# Fitting a minibinder around an exposed tryptophan

A tryptophan projects from a helix of the target, a reverse transcriptase zinc-binding domain-containing protein from Trifolieae, and touches all three helices of a 67-residue minibinder. The structures and binding outcomes described here are computed predictions, with no laboratory measurement behind them.

Target sequence: MISCVSGCGHVETAGHLFLSCTTFASLWQQVRDWIGFSGVDPNIITDHLVQFTHLAGVGKAKRSFLQFIWLLCAWVLWSERNNRLFNNSINIVPQLLNKVKLLSLGWLKAKKVVFVYGTQRWWSDHFACLSLTN

Starting binder: MKELTDKERYKIIERDASYLIKAFENDPHLGDTVKVLKKIKEIAKNGKKDGSNKSEEEIFLEAAEDL

In silico complex, binder last:
Amino acid sequence: MISCVSGCGHVETAGHLFLSCTTFASLWQQVRDWIGFSGVDPNIITDHLVQFTHLAGVGKAKRSFLQFIWLLCAWVLWSERNNRLFNNSINIVPQLLNKVKLLSLGWLKAKKVVFVYGTQRWWSDHFACLSLTN
Amino acid sequence: MKELTDKERYKIIERDASYLIKAFENDPHLGDTVKVLKKIKEIAKNGKKDGSNKSEEEIFLEAAEDL
């Protein structure tokens, strides 16, 4: 049994790490702010995924993008947990967001998504860059 | 700061993918997520064997191709 590497005092669980830690789970709000949607963080992984991937309503391409973003968030949170535990090093949540942005831009370029306002907007407000047909 | 070899980097990627697969595999709504994680794990496992030099970004792009 180990404590959360954020130092919040809670026992580590996947649910705490990904969903309810006030430090780590703040990534979700920062991501929602970046992509321009309001939302909450349900405390069950299934509900969190379903809510997050439907933020943009219908639209298969936007849902695929949000599924990819959700996976990236889980990945960077787990990677940071391991970084703090094994490397005695800290990346703050805004740095984790930058990694999510970087990896997602690569994915969108590979999908040949049209960037309506150029790539600069991606770092501040990505929503206008998503001119997806589905 | 010590740079990781390609084999060490793939080992870490494989480990992280394995944990997340375990965390998510029993939830039917996470099926697409688990499929991508399994592809990440397979690419990293093969990369250790064949001396591949794919970046983390390249691995994610390849694994998420069908998403």

That tryptophan is target W75. Target residues are labelled as such throughout, and all others belong to the binder. Each round edits the template, meaning the best design so far, and its edits carry forward only if the result scores above that template.

## Helix faces around the tryptophans

Q: What do A17V, D32S and E57W, one in each helix, do in round 1?

A: Predicted affinity falls. E57 rests on target L103, whereas W57 also spreads over target W75, V76, S79 and K99. V17 only grazes target W75, where alanine packed, and position 32 stays peripheral. Helix 1 loses other tryptophan contacts too, suggesting that added bulk shifts the binder.

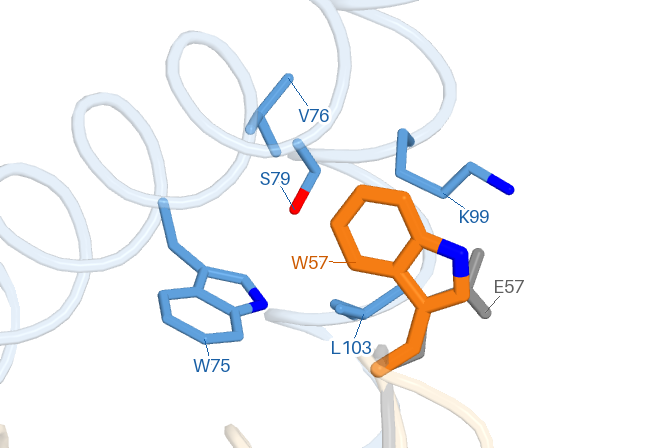
E57W near target W75, V76, S79, K99 and L103, with the old binder overlaid on the new pose (old side chain gray, new orange, target blue). Only one of the repeated predictions is pictured each time, with dashes for its possible hydrogen bonds; the text goes by what most predictions agree on, which may be fewer bonds.

Q: How does round 2 fare with I13V in helix 1, E56P in helix 3 and E65R in the tail?

A: It scores below the template. V13 still meets target W75, and R65 keeps the backbone hydrogen bond to target K111. P56 loses glutamate's hydrogen bond to target W75 and salt bridge to target K99, a plausible cause that is not tested alone.

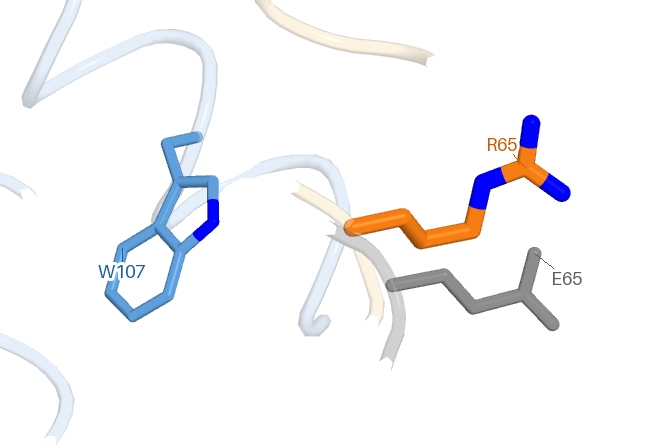
E65R beside target W107.

Q: What follows from T33L, in helix 2, in round 3?

A: The modelled interface improves, and L33 enters the template. Threonine only brushes target W70 and L71, while leucine packs against both, plus target L49 and Q67. Its longer, nonpolar side chain probably fits this greasy patch more closely.

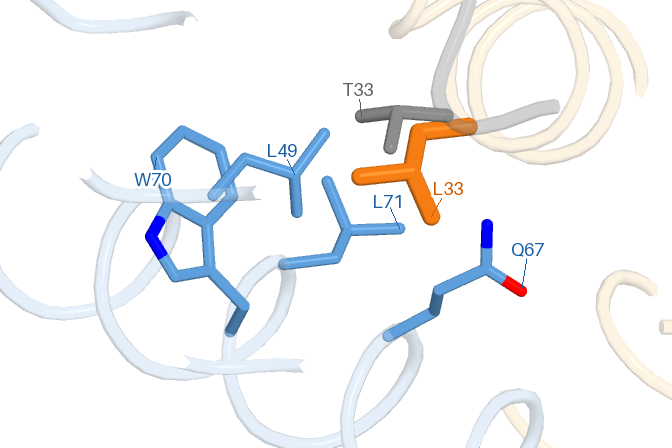
T33L among target L49, Q67, W70 and L71.

Q: Round 4 removes a hydroxyl from helix 1 with Y19F. What happens?

A: Predicted affinity holds about level, so the template stays. Either ring lies against target W78, and phenylalanine also reaches target F18. The hydroxyl appears to contribute little.

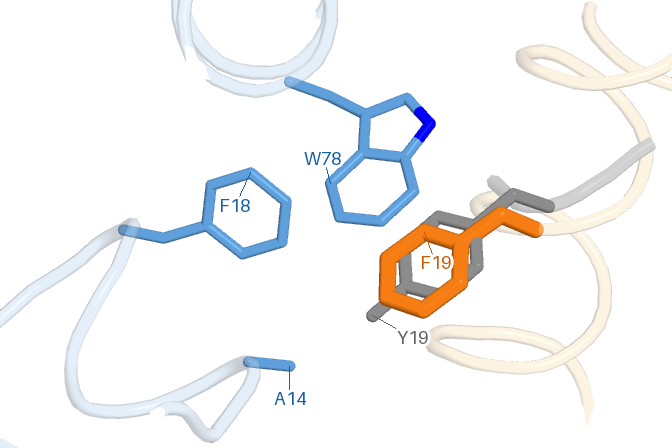
Y19F with target A14, F18 and W78.

Q: And when round 5 removes a charge from helix 1 with D16N?

A: The design roughly ties with the template. Asparagine retains packing against target W75 and W78 and hydrogen bonds to target S79 and N82, though the bond to target W78 goes. A neutral polar group seems sufficient.

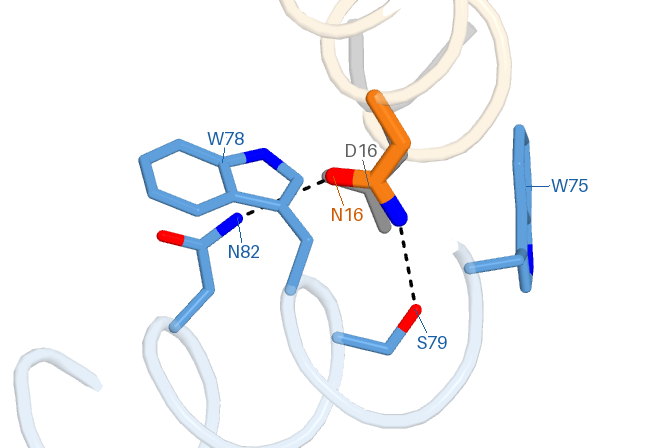
D16N with target W75, W78, S79 and N82.

## The tail and the hydrophobic patches

Q: Round 6 combines D32M in helix 2, E56D in helix 3 and L67A at the tail's tip. What results?

A: Predicted affinity falls sharply. A67 loses leucine's packing against target Q67 and F68 and its backbone bond to target S64. The shorter D56 no longer hydrogen-bonds to target W75, and M32 gives up a faint contact with target Q67. Several anchors loosen together, so no single edit takes the blame.

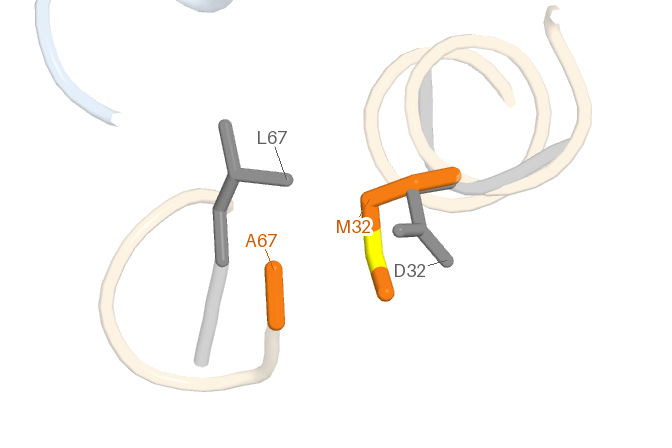
L67A and D32M, with the old binder overlaid on the new pose and no target residue near enough to draw.

Q: Where do D32A and L33N in helix 2, with F60L in helix 3, leave round 7?

A: About even with the template, which is retained. A32 stays marginal, and N33 keeps only target L71 from leucine's patch. L60 exchanges target F68 and L72 for target L103 while staying on target W75. The contacts do not explain why thinner packing at 33 is tolerated here.

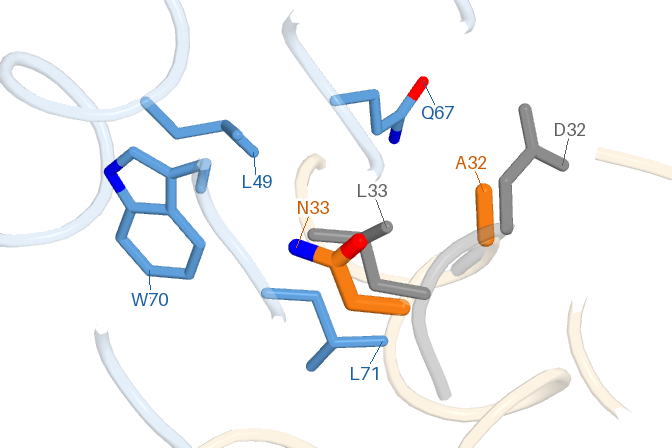
L33N and D32A near target L49, Q67, W70 and L71.

Q: What comes of F24L, L33P and A64G, one per helix, in round 8?

A: The design is a poorer predicted binder. F24 touches target F18, I45, W70 and A74, but L24 reaches only the isoleucine. P33 merely skims leucine's patch, and G64 trades packing against target F68 for a backbone bond to target W107. Lost packing may contribute, as may the tendency of proline and glycine to destabilize helices.

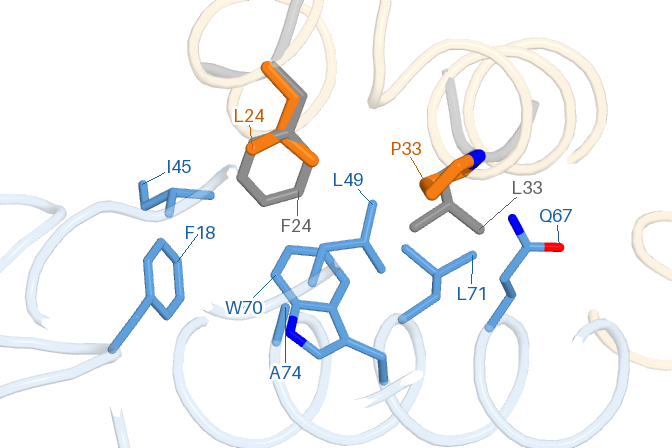
L33P and F24L with target F18, I45, L49, Q67, W70, L71 and A74.

Q: Round 9 makes L20S in helix 1. What is the effect?

A: The edit is predicted to diminish binding severely. Leucine nestles among target F18, W75 and W78, whereas with serine the binder cannot be placed reliably. A small polar group probably cannot fill this aromatic hollow.

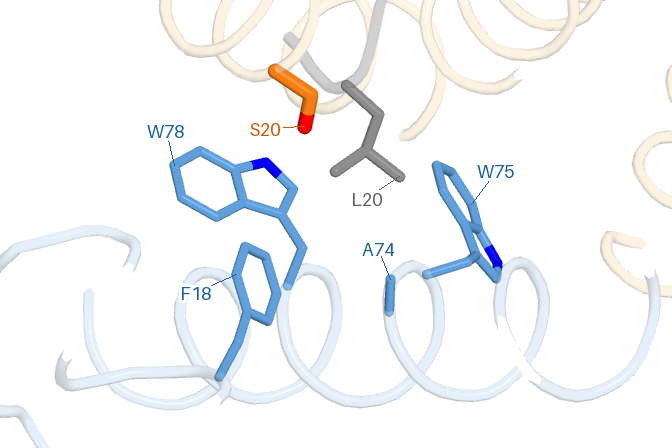
L20S with target F18, A74, W75 and W78.

Q: How does round 10 do with Y19F in helix 1, L30F in the following loop and L61I in helix 3?

A: Predicted affinity rises, and all three edits join the template. Each position keeps its partners: target W78 for F19, target I45, L49 and W70 for F30, and target G106 for I61. Y19F alone is neutral, which points toward the other edits or the combination, but the contacts do not settle the cause.

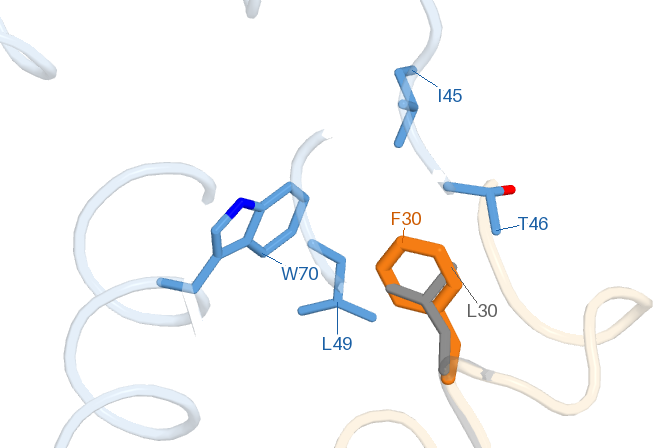
L30F against target I45, T46, L49 and W70.

## Polar contacts, the loop and helix 3

Q: What does D16N do on this template, in round 11?

A: Predicted binding is essentially unchanged. Like aspartate, asparagine lies against target W75 and W78 and hydrogen-bonds to target W78, S79 and N82. The charge again looks dispensable.

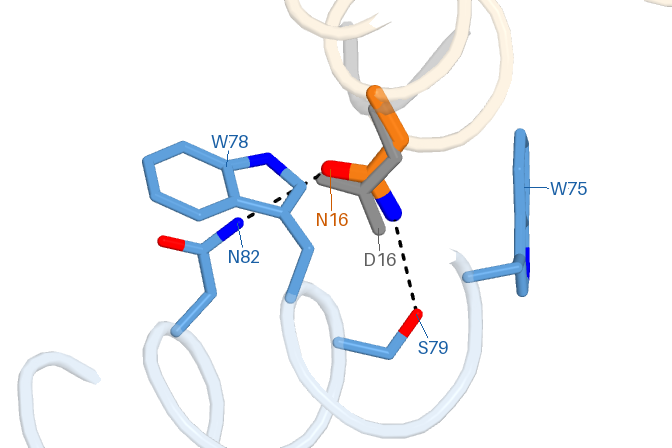
D16N beside target W75, W78, S79 and N82.

Q: Round 12 brings A23Q in helix 1, I59V in helix 3 and E65P in the tail. How does it compare?

A: The modelled interface deteriorates. Q23 gains only a glancing contact with target A14, and neither residue at 59 engages the target steadily. P65 meets target F68 and bonds through its backbone to target W107 instead of target K111, while L67 lets go of target S64 and Q67. The rearranged tail may be responsible.

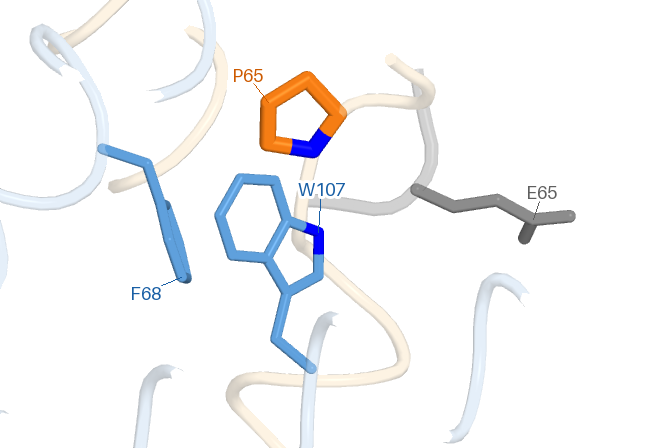
E65P with target F68 and W107.

Q: What about F60L by itself, in helix 3, in round 13?

A: It scores on a par with the template, so F60 stays. Leucine keeps target W75 and swaps target F68 and L72 for target L103, while I61 picks up target W107. These gains may offset the losses.

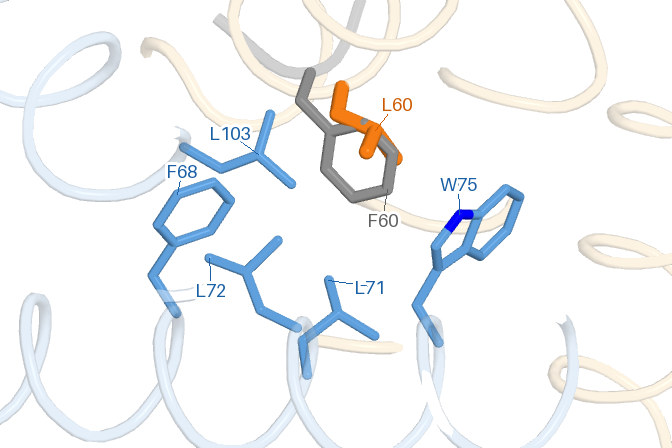
F60L among target F68, L71, L72, W75 and L103.

Q: What happens in round 14, with F30V in the loop and E56Q and E57R in helix 3?

A: The design is a far poorer predicted binder. V30 holds target L49 but loses target I45 and W70. Q56 forfeits the salt bridge to target K99 and the hydrogen bond to target W75, while R57 still rests on target L103. Reduced loop packing and a less favorable charge near the lysine are both possible causes.

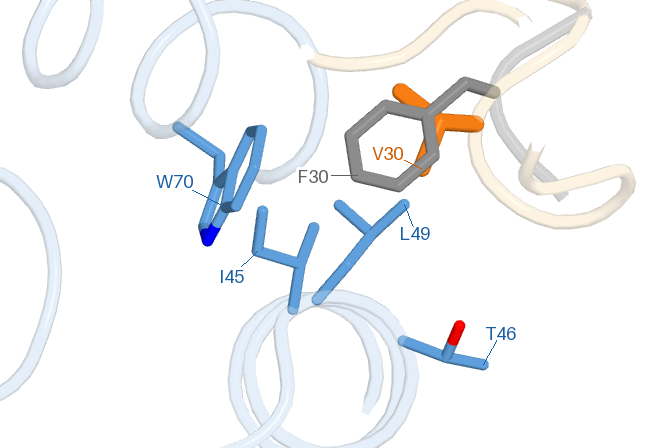
F30V with target I45, T46, L49 and W70.

Q: Round 15 joins D16N and F60L with the loop edit H29E. What is the outcome?

A: Predicted affinity hardly moves, and the template stands. E29 contacts target T46 and V50 just as histidine does. N16 keeps its bonds to target S79 and N82 while dropping the one to target W78, and L60 repeats its earlier exchange of partners.

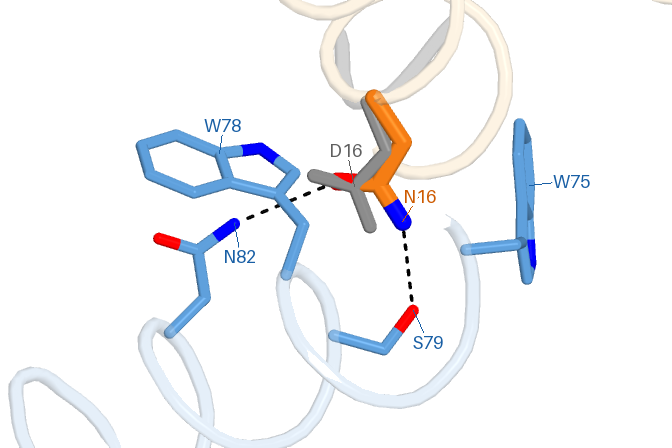
D16N near target W75, W78, S79 and N82.

Q: How does the tail edit E65P fare alone, in round 16?

A: It is predicted to diminish binding. Proline again gains target F68 and W107 but loses the backbone bond to target K111. The bonds from A64 to target W107 and from L67 to target S64 also vanish. Since arginine preserves the bond at 65 in round 2, proline's constrained backbone is the likely problem.

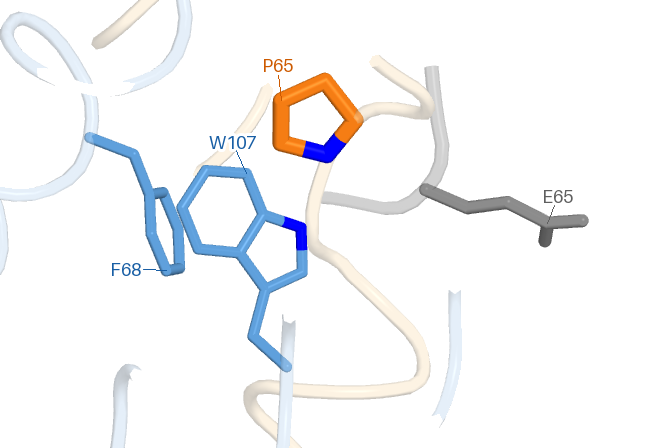
E65P beside target F68 and W107.

Q: Round 17 places A64W at the end of helix 3. What follows?

A: The modelled interface deteriorates greatly. Alanine sits against target F68 and W107, and tryptophan adds target Q67 and L71. However, the backbone bond to target W107 disappears, and L67 loses target S64 and Q67. The large ring probably crowds out the tail.

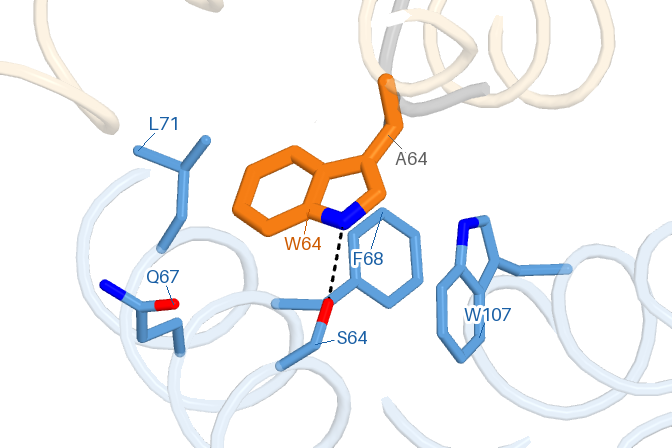
A64W among target S64, Q67, F68, L71 and W107.

## The interface as a whole

The best design comes from round 10 and carries Y19F, L30F, T33L and L61I. It is a far better predicted binder than the starting design, with a confidently modelled interface.

Final binder: MKELTDKERYKIIERDASFLIKAFENDPHFGDLVKVLKKIKEIAKNGKKDGSNKSEEEIFIEAAEDL

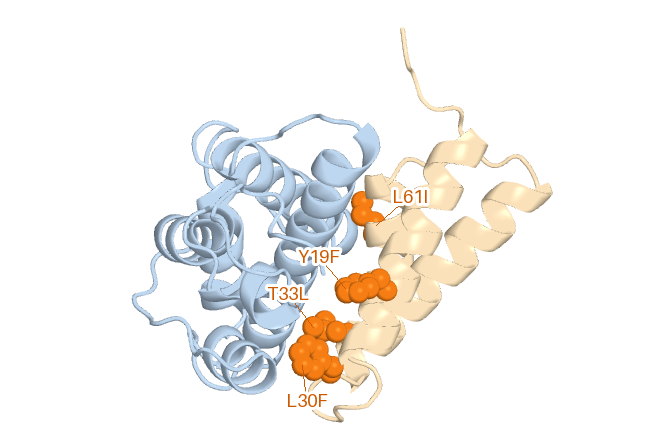
The final complex, with the target pale blue, the binder pale orange and side chains that differ from the start as orange spheres.

The predictions favor a nonpolar surround for target W75, supplied by I13, A17, L20, L37, I40 and F60. Leucine at 20 has the clearest support, while 60 accepts phenylalanine or leucine. Over target I45, L49, W70 and L71, the preferred set is F24, F30 and L33, although asparagine at 33 is tolerated in one combination.

Among polar contacts, the models accept aspartate or asparagine at 16. They appear to favor glutamate at 56, reaching target W75 and K99, though that position is never edited alone. A small residue at 64 and a tail whose backbone bonds to target K111 and S64 complete the predicted fit.

The edits most clearly disfavored are serine at 20, tryptophan at 64 and proline at 65. Combined edits also argue, less directly, against shrinking the side chains at 24, 30 or 67, or placing proline at 33 or 56.